Interviewer: The target is a PemK/MazF family toxin from Halosimplex, the binder a 79-residue minibinder.
Target sequence: MSEHLRCEVVTHPAIFQSYNRPYVIVSQSANPDYPDQQIALGISTTNAQDSIPISADDWEVGQLSKQSYIVPRYPTVLSATNINHTVGALSQQVVDEAVEALSETIGYS
Starting binder: SEEEEVAELLSLLAALESESDLERKLVKLKILFVRAFHLVRRSGGSERAERALWAIASEIDKAQKEIIEERRRRARRRQ

In silico complex, binder last:
Amino acid sequence: MSEHLRCEVVTHPAIFQSYNRPYVIVSQSANPDYPDQQIALGISTTNAQDSIPISADDWEVGQLSKQSYIVPRYPTVLSATNINHTVGALSQQVVDEAVEALSETIGYS
Amino acid sequence: SEEEEVAELLSLLAALESESDLERKLVKLKILFVRAFHLVRRSGGSERAERALWAIASEIDKAQKEIIEERRRRARRRQ
């Protein structure tokens, strides 16, 4: 059973850097065989190609201090034991949009 | 076919077990993840495709944890 829900924005260690960064959880439930694992997309302050801007209206709860973007090219797996804290939650609509963009990341339909 | 795509994904996943460079392994795992994710969506949530996706995700988790742990080991040595 997952401690964190889809659309929740959490901080978790960056893979290649020594700091925590925000991620939005996009999996509906944890891995059935490894309930610690959930799928997430990175959030960045850089507006790169295919990034999805997060507007004030996209936050159901909480916020980030800088204009931020969901990066669908950046899927990662979070371990619940490494999650630092919850920042808030985004709307289902913006998360659905990011998941659709992930499906298009490699040019397949 | 879906069965052929799942078999290919799992075969490629197994081949990555011999990859010793964790960063290169993680890049390749992410590519496989995206392919599996696309397959799950095209199949309407096929159980076989979802199992393949989670198998790849589990290997990503392992590789990421090893990278983080190695970074932490290096930081401790410099202290």
């Amino acid at each position: 059973m997952s401690e964190h829900l889809r659309c929740e924005v959490v901080t978790h260690p960056a893979i290649f850097q020594s700091y925590n960064r925000p991620y939005v959880i996009v999996s509906q439930s944890a891995n059935p065989d490894y309930p610690d694992q959930q799928i997430a997309l990175g959030i960045s302050t850089t507006n790169a190609q295919d990034s999805i801007p997060i507007s004030a209206d996209d936050w159901e709860v909480g916020q980030l201090s800088k204009q931020s973007y969901i990066v669908p090219r950046y899927p990662t797996v979070l371990s619940a034991t490494n999650i630092n804290h919850t920042v808030g939650a985004l709307s289902q609509q913006v998360v659905d949009e990011a998941v659709e963009a992930l499906s298009e990341t490699i040019g397949y339909s | 076919s879906e069965e052929e795509e799942v078999a290919e994904l799992l075969s490629l996943l197994a081949a990555l077990e011999s990859e010793s460079d964790l960063e290169r392994k993680l890049v390749k795992l992410k590519i496989l993840f995206v392919r599996a994710f696309h397959l799950v969506r095209r199949s309407g949530g096929s159980e076989r495709a979802e199992r393949a996706l989670w198998a790849i995700a589990s290997e990503i988790d392992k590789a990421q944890k090893e990278i983080i742990e190695e970074r932490r080991r290096r930081a401790r040595r410099r202290q």
Nobody has measured how tightly anything here binds: the structures and the outcomes are all computed. The first mutant is F37L/S58L, with one mutation on the binder's helix 2 and one on helix 3. How does it do?

Designer: It is predicted to weaken binding badly, so the start remains the running best. There, the binder's F37 rests on the target's V99, L102 and S103, and S58 touches the target's Y34. For the mutant, the model cannot settle on a placement it trusts, so neither leucine has contacts worth reading. With both positions changed at once, the blame can't be divided.

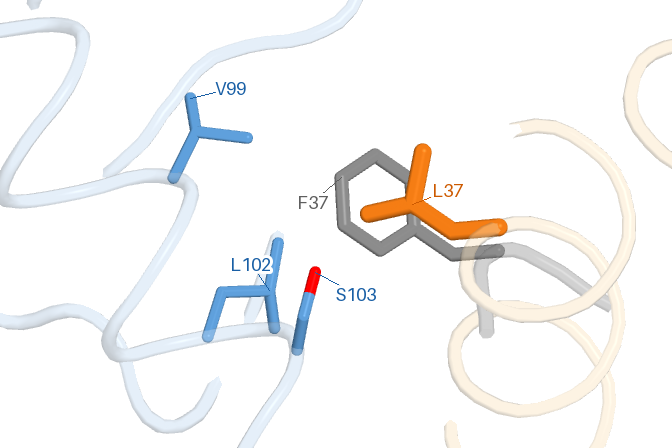
Close-up of F37L, with the old side chain gray, the new one orange and the target's residues V99, L102 and S103 blue. Throughout, dashed lines are the polar contacts of just the one model drawn; the text goes by what most predictions agree on, which may be fewer bonds.

Interviewer: Next is I60M/Q64K, two mutations one helical turn apart on helix 3. What happens?

Designer: This one comes out behind in the prediction, and it is dropped. In the running best, I60 lies against the target's V77. Q64 packs on I15 and its side chain hydrogen-bonds to the backbone of V77. The mutant has no reliable placement to compare. One inference is that lysine brings a charge to a spot beside greasy I15 where a neutral side chain sat, but I60M may matter as well.

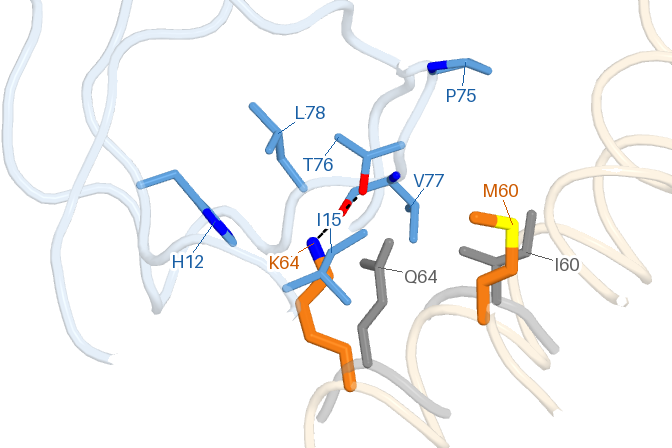
Close-up of I60M and Q64K, with the target's I15, T76 and V77 among the residues drawn.

Interviewer: Then F37Y/R71Q, which returns to position 37 on helix 2 and adds one near the end of helix 3.

Designer: The modelled interface deteriorates, and the running best stays. Y37 keeps the target's V99 and L102 but loses S103. R71 had hydrogen-bonded to the backbone of A14, I15 and Q17 while packing on Q17 and S18; Q71 keeps only the bond to Q17. Elsewhere, H38 gains I106 and I68 gains P13, while W54 loses S27 and D61 loses V77. Glutamine is shorter than arginine and uncharged, which probably explains its thinner contacts. Whether that drives the outcome is open, since F37Y came along.

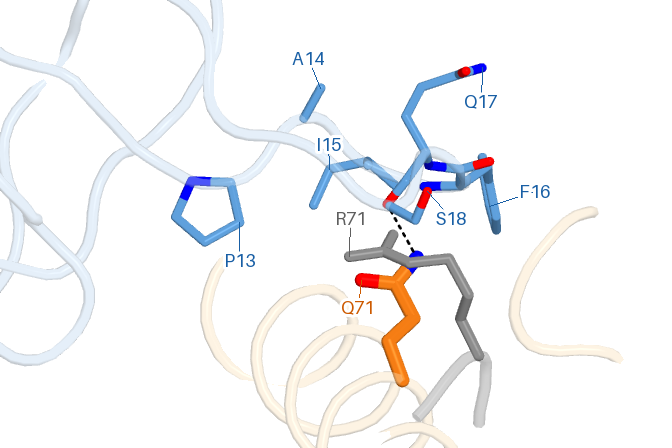
Close-up of R71Q, with the target's A14, I15, Q17 and S18 among the residues drawn.

Interviewer: What about V34Y/I60V, one mutation on helix 2 and one on helix 3?

Designer: It is expected to hurt, and by a wide margin. The running best is unchanged. V34 sits against the target's I106, and I60 against V77. Once both are mutated, no dependable pose emerges. Tyrosine is far bulkier than valine, so it may simply not fit at position 34, though I60V can't be cleared.

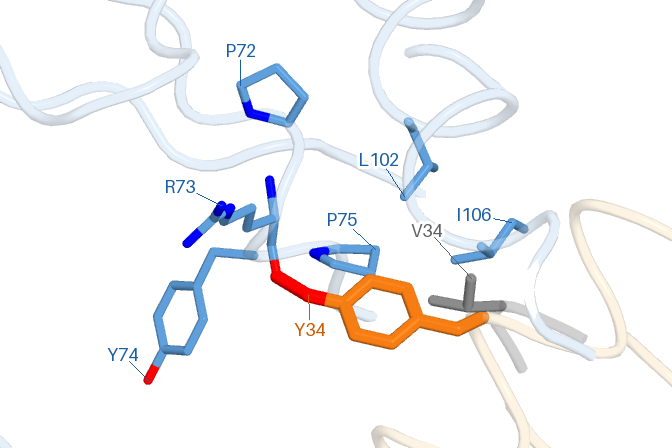
Close-up of V34Y, with the target's P75, L102 and I106 among the residues drawn.

Interviewer: S58K/R71T puts two mutations on helix 3. Does the prediction move?

Designer: Hardly at all: the mutant comes out level, and it isn't carried forward. K58 still touches the target's Y34, as S58 did. T71 gives up all three of arginine's hydrogen bonds to the target's backbone but still packs on Q17 and S18. I68 gains P13, and L26 loses F16. The contacts don't explain why losing those bonds costs nothing here. K58 could be making up for it, but that is a guess.

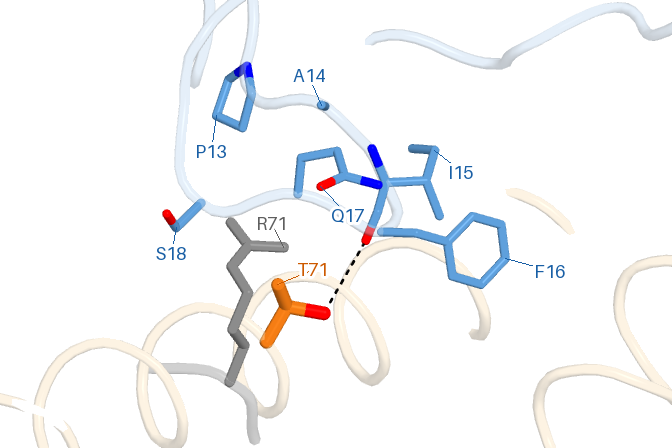
Close-up of R71T, with the target's A14, I15, Q17 and S18 among the residues drawn.

Interviewer: Now V27R/D61A, with the first mutation on helix 2 and the second on helix 3.

Designer: It is predicted to strengthen binding, and it becomes the running best. Position 27 has no steady contact with the target before or after. D61 had hydrogen-bonded to the target's Q37 and packed on Q37 and V77; A61 keeps only V77. In the same model V34 picks up L102 and S58 gains a hydrogen bond to N31, while R71 loses S18. A plausible reason is that small, uncharged alanine suits greasy V77 better than aspartate does, but V27R may contribute.

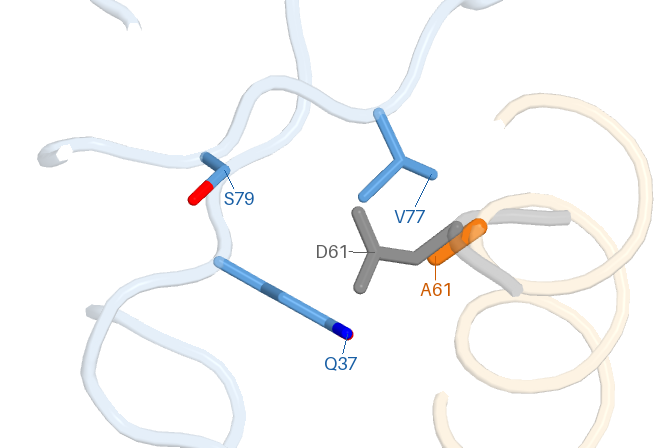
Close-up of D61A, with the target's Q37, V77 and S79.

Interviewer: On that new background comes K30Q/H38L, both on helix 2.

Designer: The prediction has it destabilizing the complex, so both mutations are dropped. K30 packed on the target's Y74 and P75 and hydrogen-bonded to the backbone of P75; Q30 keeps only the hydrogen bond. L38 stays on S103, where H38 was, and adds Y108. L26 gains I15, and F33 gains T76 and V77. Against that, V34 loses L102, A61 loses V77 and I67 loses I15. With gains and losses so mixed, the contacts don't settle which mutation does the harm.

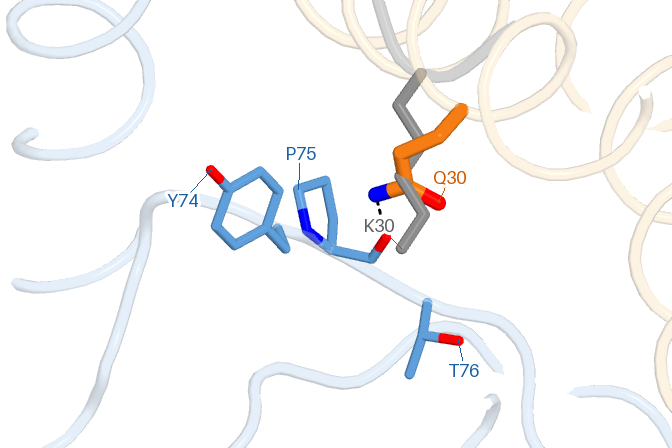
Close-up of K30Q, with the target's Y74, P75 and T76.

Interviewer: And R42G/A57Y? One is on helix 2, the other on helix 3.

Designer: It falls far behind in the prediction, and the running best holds. R42 has no steady contact with the target. A57 only brushes Q37, I39 and V77. The mutant yields no pose to trust. My inference is that A57 sits where there is little room, and that tyrosine is too large for it, though R42G is not ruled out.

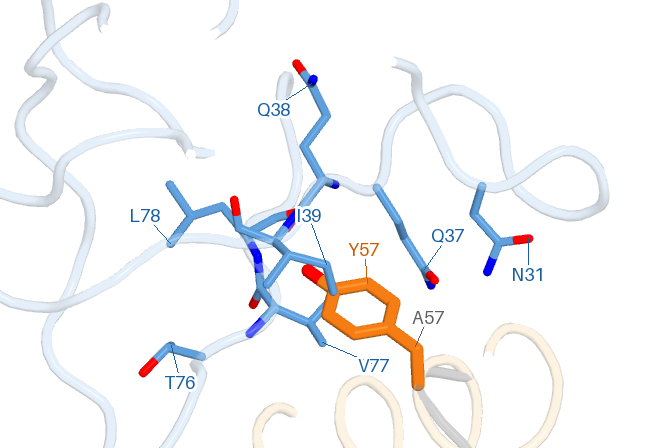
Close-up of A57Y, the variant laid onto the earlier design's pose, with the target's Q37, I39 and V77 among the residues drawn.

Interviewer: V34I/S58R revisits two positions, with a gentler mutation at 34 this time.

Designer: Gentle or not, the pair is predicted to weaken binding severely, and it is rejected. V34 now packs on the target's P75, L102 and I106. S58 hydrogen-bonds to N31 and touches Y34. Neither new side chain gets a placement the model stands behind. Both are larger than what they replace, so crowding is possible. Still, lysine at 58 did no visible harm alongside R71T, so I can't pin this on arginine.

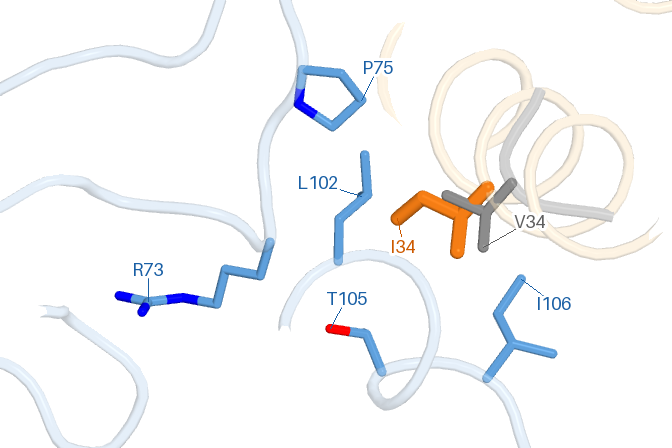
Close-up of V34I, with the target's P75, L102 and I106 among the residues drawn.

Interviewer: What does I67A/R71K do, one helical turn apart on helix 3?

Designer: A large setback: the complex is predicted to be strongly destabilized, and the running best stays. I67 packs on the target's I15 and F16. R71 hydrogen-bonds to the backbone of I15 and Q17 and packs on Q17. None of this can be traced in the mutant, which lacks a credible pose. Alanine offers much less greasy surface to I15 and F16, which is a likely part of the loss, with R71K as a possible partner.

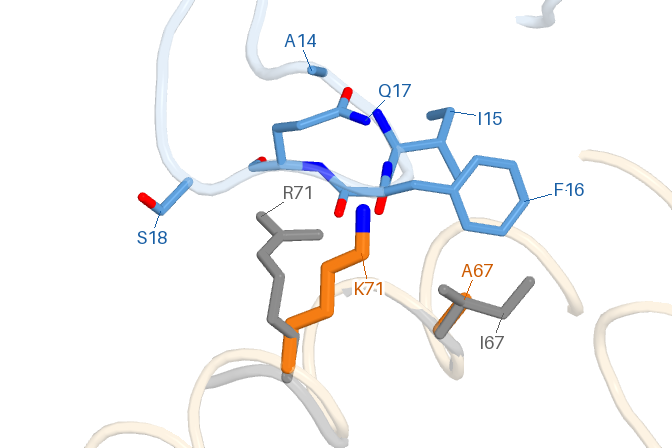
Close-up of I67A and R71K, the variant laid onto the earlier design's pose, with the target's I15, F16 and Q17 among the residues drawn.

Interviewer: Then E23V/F33L, both on helix 2.

Designer: This mutant pulls far ahead in the prediction and is the new running best. V23 touches the target's F16 more lightly than E23 did, and L33 holds the same I39 and P75 as F33. Nearby, F37 gains V26 and I39, and R41 gains V99. Replacing a charge with a greasy side chain beside F16 may help, but F33L could matter just as much.

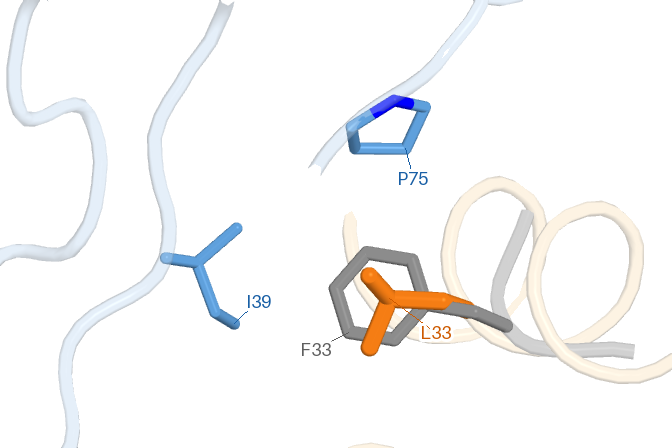
Close-up of F33L, with the target's I39 and P75.

Interviewer: H38T/W54S shrinks one side chain on each helix. How does it fare?

Designer: It is expected to hurt, and it goes no further. H38 only grazed the target's V99, E100 and L102, and T38 gains a hydrogen bond to S103. W54 had covered S27, A30, N31, P32, Q37, Q38 and I39; S54 is left with one hydrogen bond to N31. S58 loses its own bond to N31, and A61 loses V77. The likeliest reason is size: serine is too small to cover what tryptophan covered.

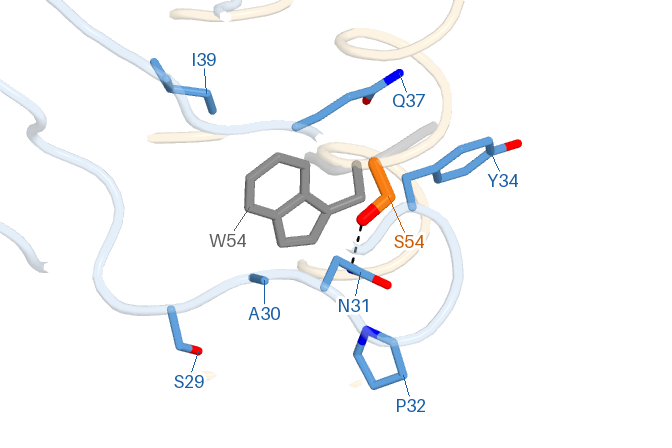
Close-up of W54S, with the target's A30, N31, P32 and I39 among the residues drawn.

Interviewer: Now A61I/I67V on helix 3, where one side chain grows and the other shrinks.

Designer: The modelled interface gets worse, so the running best is kept. On contacts alone you might expect otherwise. I61 keeps the target's V77 and adds Q37 and S79, and V67 still packs on I15 and F16. H38 even gains a hydrogen bond to S103, and A57 gains V77. The contacts don't account for the result. It does show that more contacts need not mean a better prediction.

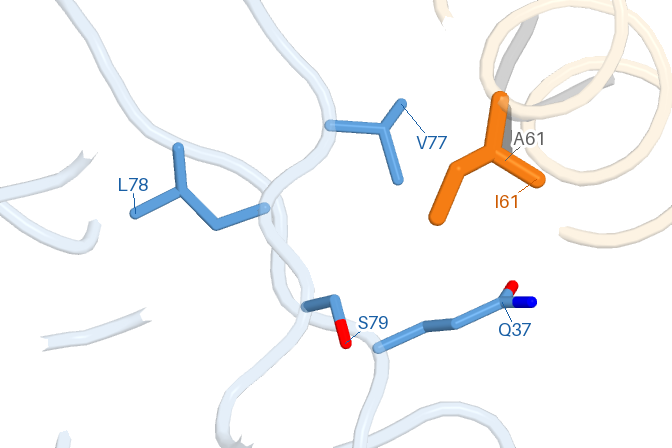
Close-up of A61I, with the target's Q37, V77 and S79 among the residues drawn.

Interviewer: A61R/Q64N puts a charge at 61 and shortens 64. Any better?

Designer: No, it comes out behind, and neither mutation is kept. R61 forms a salt bridge with the target's D36, hydrogen-bonds to its backbone and packs on D36 and Q37, but leaves V77. N64 keeps I15 and the bond to the backbone of V77, and adds one to T76. W54 gains Y34 and a hydrogen bond from its own backbone to Q37, yet loses A30 and P32. A57 gains V77, and K30 loses P75. Perhaps the new polar contacts don't repay the greasy packing given up.

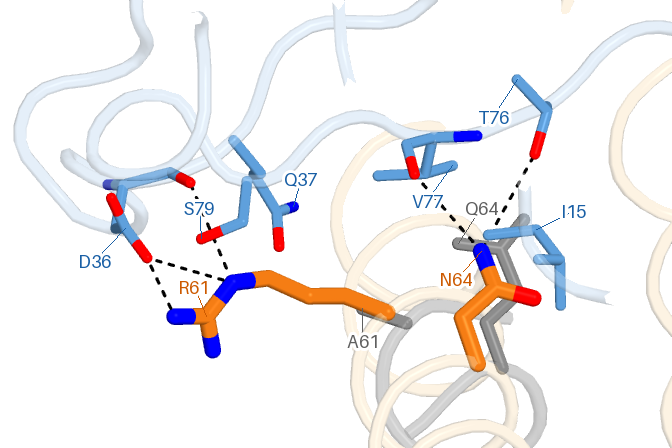
Close-up of A61R and Q64N, with the target's I15, D36, Q37, T76 and V77 among the residues drawn.

Interviewer: Next, L53F/S58P, both on helix 3.

Designer: Binding is predicted to weaken drastically, and the running best stands. F53 keeps the target's I39, just as L53 did. P58 packs on Y34 but loses the hydrogen bond S58 made to N31. On helix 2, F37 loses V26 and I39, and R41 loses V99. Proline tends to disrupt a helix, so S58P is a reasonable suspect, though L53F is not excluded.

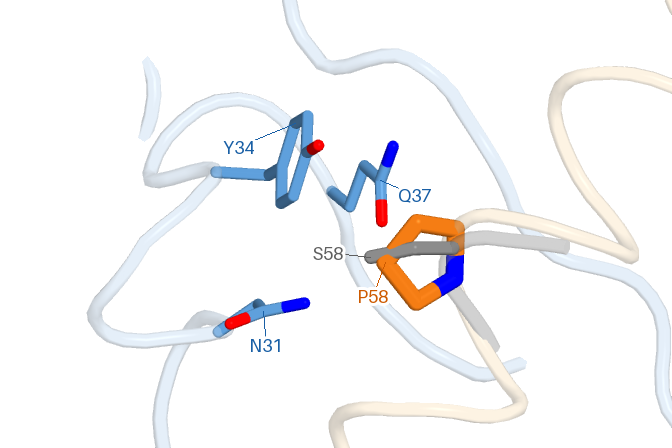
Close-up of S58P, with the target's N31, Y34 and Q37.

Interviewer: K30Q comes back, this time as K30Q/F37I on helix 2.

Designer: In this company it is predicted to stabilize the complex, and the pair becomes the running best. Q30 packs on the target's Y74 as well as P75 and keeps the hydrogen bond to the backbone of P75. I37 trades V26, S27, I39 and V99 for P75 and L102. R27 and R71 both gain F16. Isoleucine is a greasy match for P75 and L102, which may be part of the gain, but the two mutations were never tried apart.

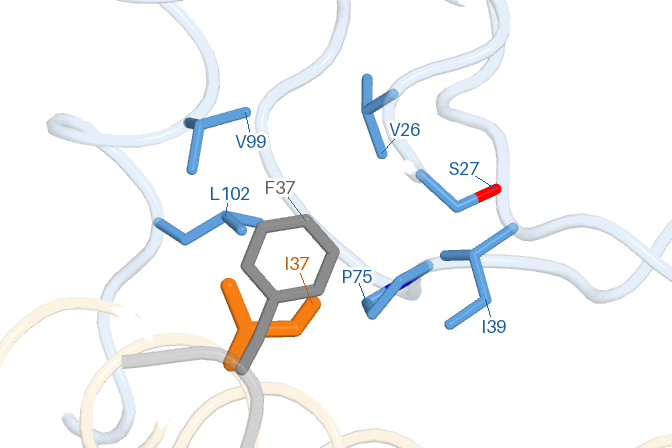
Close-up of F37I, with the target's I39, P75, V99 and L102 among the residues drawn.

Interviewer: What about L33W/I60V, which puts a much larger side chain on helix 2 and trims one on helix 3?

Designer: The prediction drops sharply, and the mutant is discarded. L33 packs on the target's I39 and P75, and I60 on V77. With the mutations in, the model has no pose it is sure of. Tryptophan is probably too big for the space L33 fills, though I60V shares the doubt.

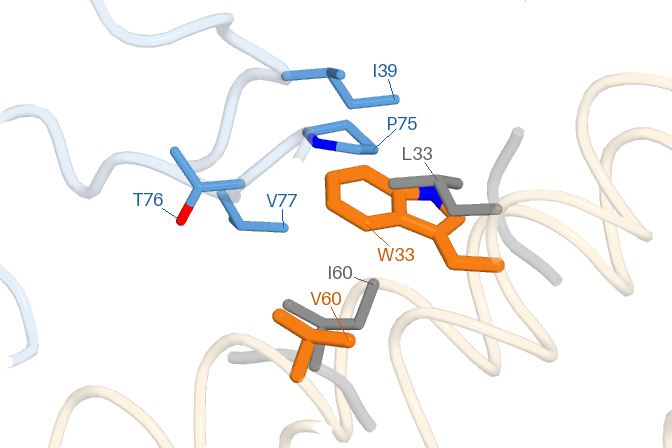
Close-up of L33W and I60V, with the target's I39, P75 and V77 among the residues drawn.

Interviewer: W54K/I67K places two lysines on helix 3. What follows?

Designer: A steep predicted loss of binding, and the running best is untouched. W54 covers the target's S27, A30, N31, P32 and I39, while I67 packs on I15 and F16. Neither lysine can be placed with confidence. Two charges replacing two greasy side chains is the natural explanation, without saying which costs more.

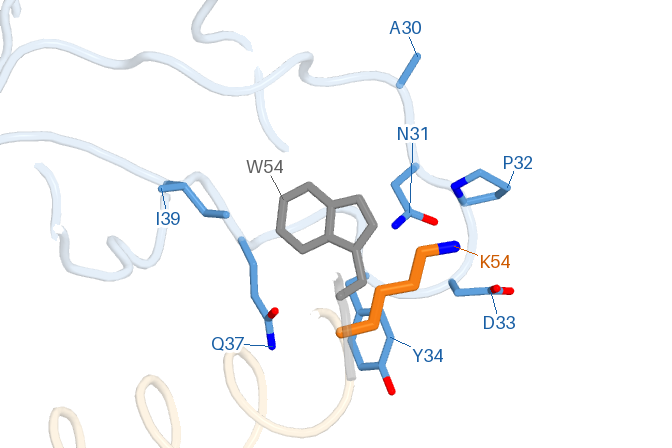
Close-up of W54K, with the target's A30, N31, P32 and I39 among the residues drawn.

Interviewer: And L33F/I37V, both on helix 2?

Designer: It is expected to hurt a great deal, so it is not adopted. F33 keeps the target's I39 and P75 and adds V77, but V37 holds only L102, having lost P75. R41 gains packing and a hydrogen bond at S103, and S58 touches Y34. Meanwhile R27 loses Y74, and Q30 loses both Y74 and P75. Valine is smaller than isoleucine, which may explain the lost P75 contact; F33 could be what disturbs its neighbours.

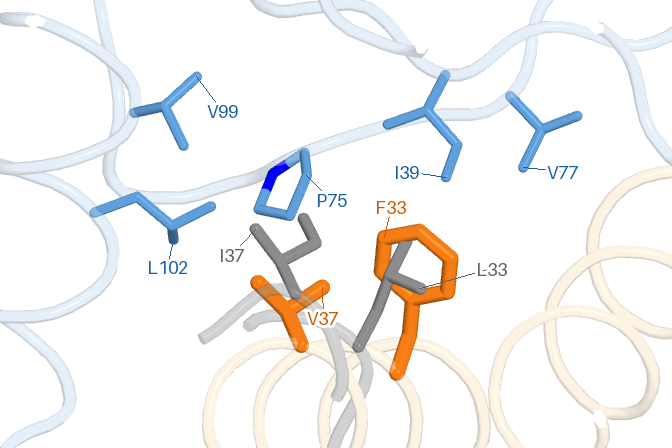
Close-up of L33F and I37V, with the target's I39, P75, V77 and L102 among the residues drawn.

Interviewer: So which design ends up as the overall best?

Designer: The K30Q/F37I mutant, which also carries V27R/D61A and E23V/F33L. It is predicted to bind far better than the start.
Final binder: SEEEEVAELLSLLAALESESDLVRKLRKLQILLVRAIHLVRRSGGSERAERALWAIASEIAKAQKEIIEERRRRARRRQ

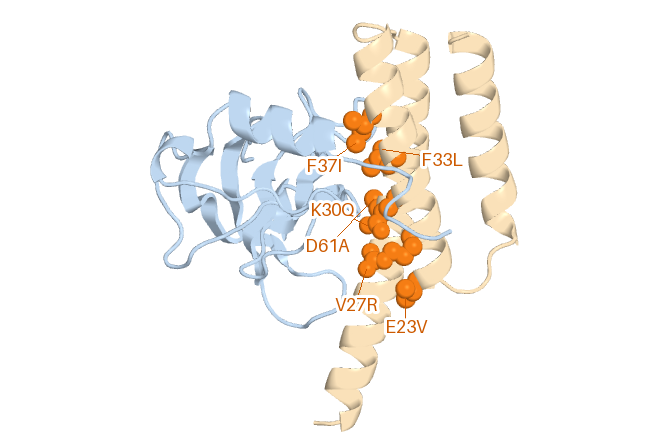
The whole final complex, target pale blue and binder pale orange, with the side chains that differ from the start as orange spheres.

Interviewer: What does this target want from a binder, then?

Designer: The predictions favor a greasy core with a few well-placed polar contacts. On helix 3, position 54 calls for a broad aromatic: W54 covers the target's S27, A30, N31, P32 and I39, and both mutants that replaced it lost. Position 67 wants isoleucine against I15 and F16, since alanine, valine and lysine all came with losses. I60 sits on V77, and every mutant that changed it fell behind. Beside it, position 61 favors something small and uncharged, such as alanine.

On helix 2, positions 33 and 37 favor mid-sized greasy side chains, leucine and isoleucine in the final design, facing I39, P75 and L102. Valine looks best at 34, as both larger replacements came with heavy losses.

For polar contacts, Q64 and Q30 hydrogen-bond to the backbone of V77 and P75, and R71 to that of I15 and Q17. R71 is less clear-cut, because threonine there, alongside S58K, changed nothing. R41 forms a salt bridge with E100 but was never mutated, so its worth is untested. Serine at 58 is a safe choice.

What to avoid, as far as the predictions go, is charge facing I15, F16 or V77, oversized side chains at 33, 34 and 57, and proline within helix 3. Nearly all of these mutations were tried in pairs, so treat each lesson as a lead to test singly.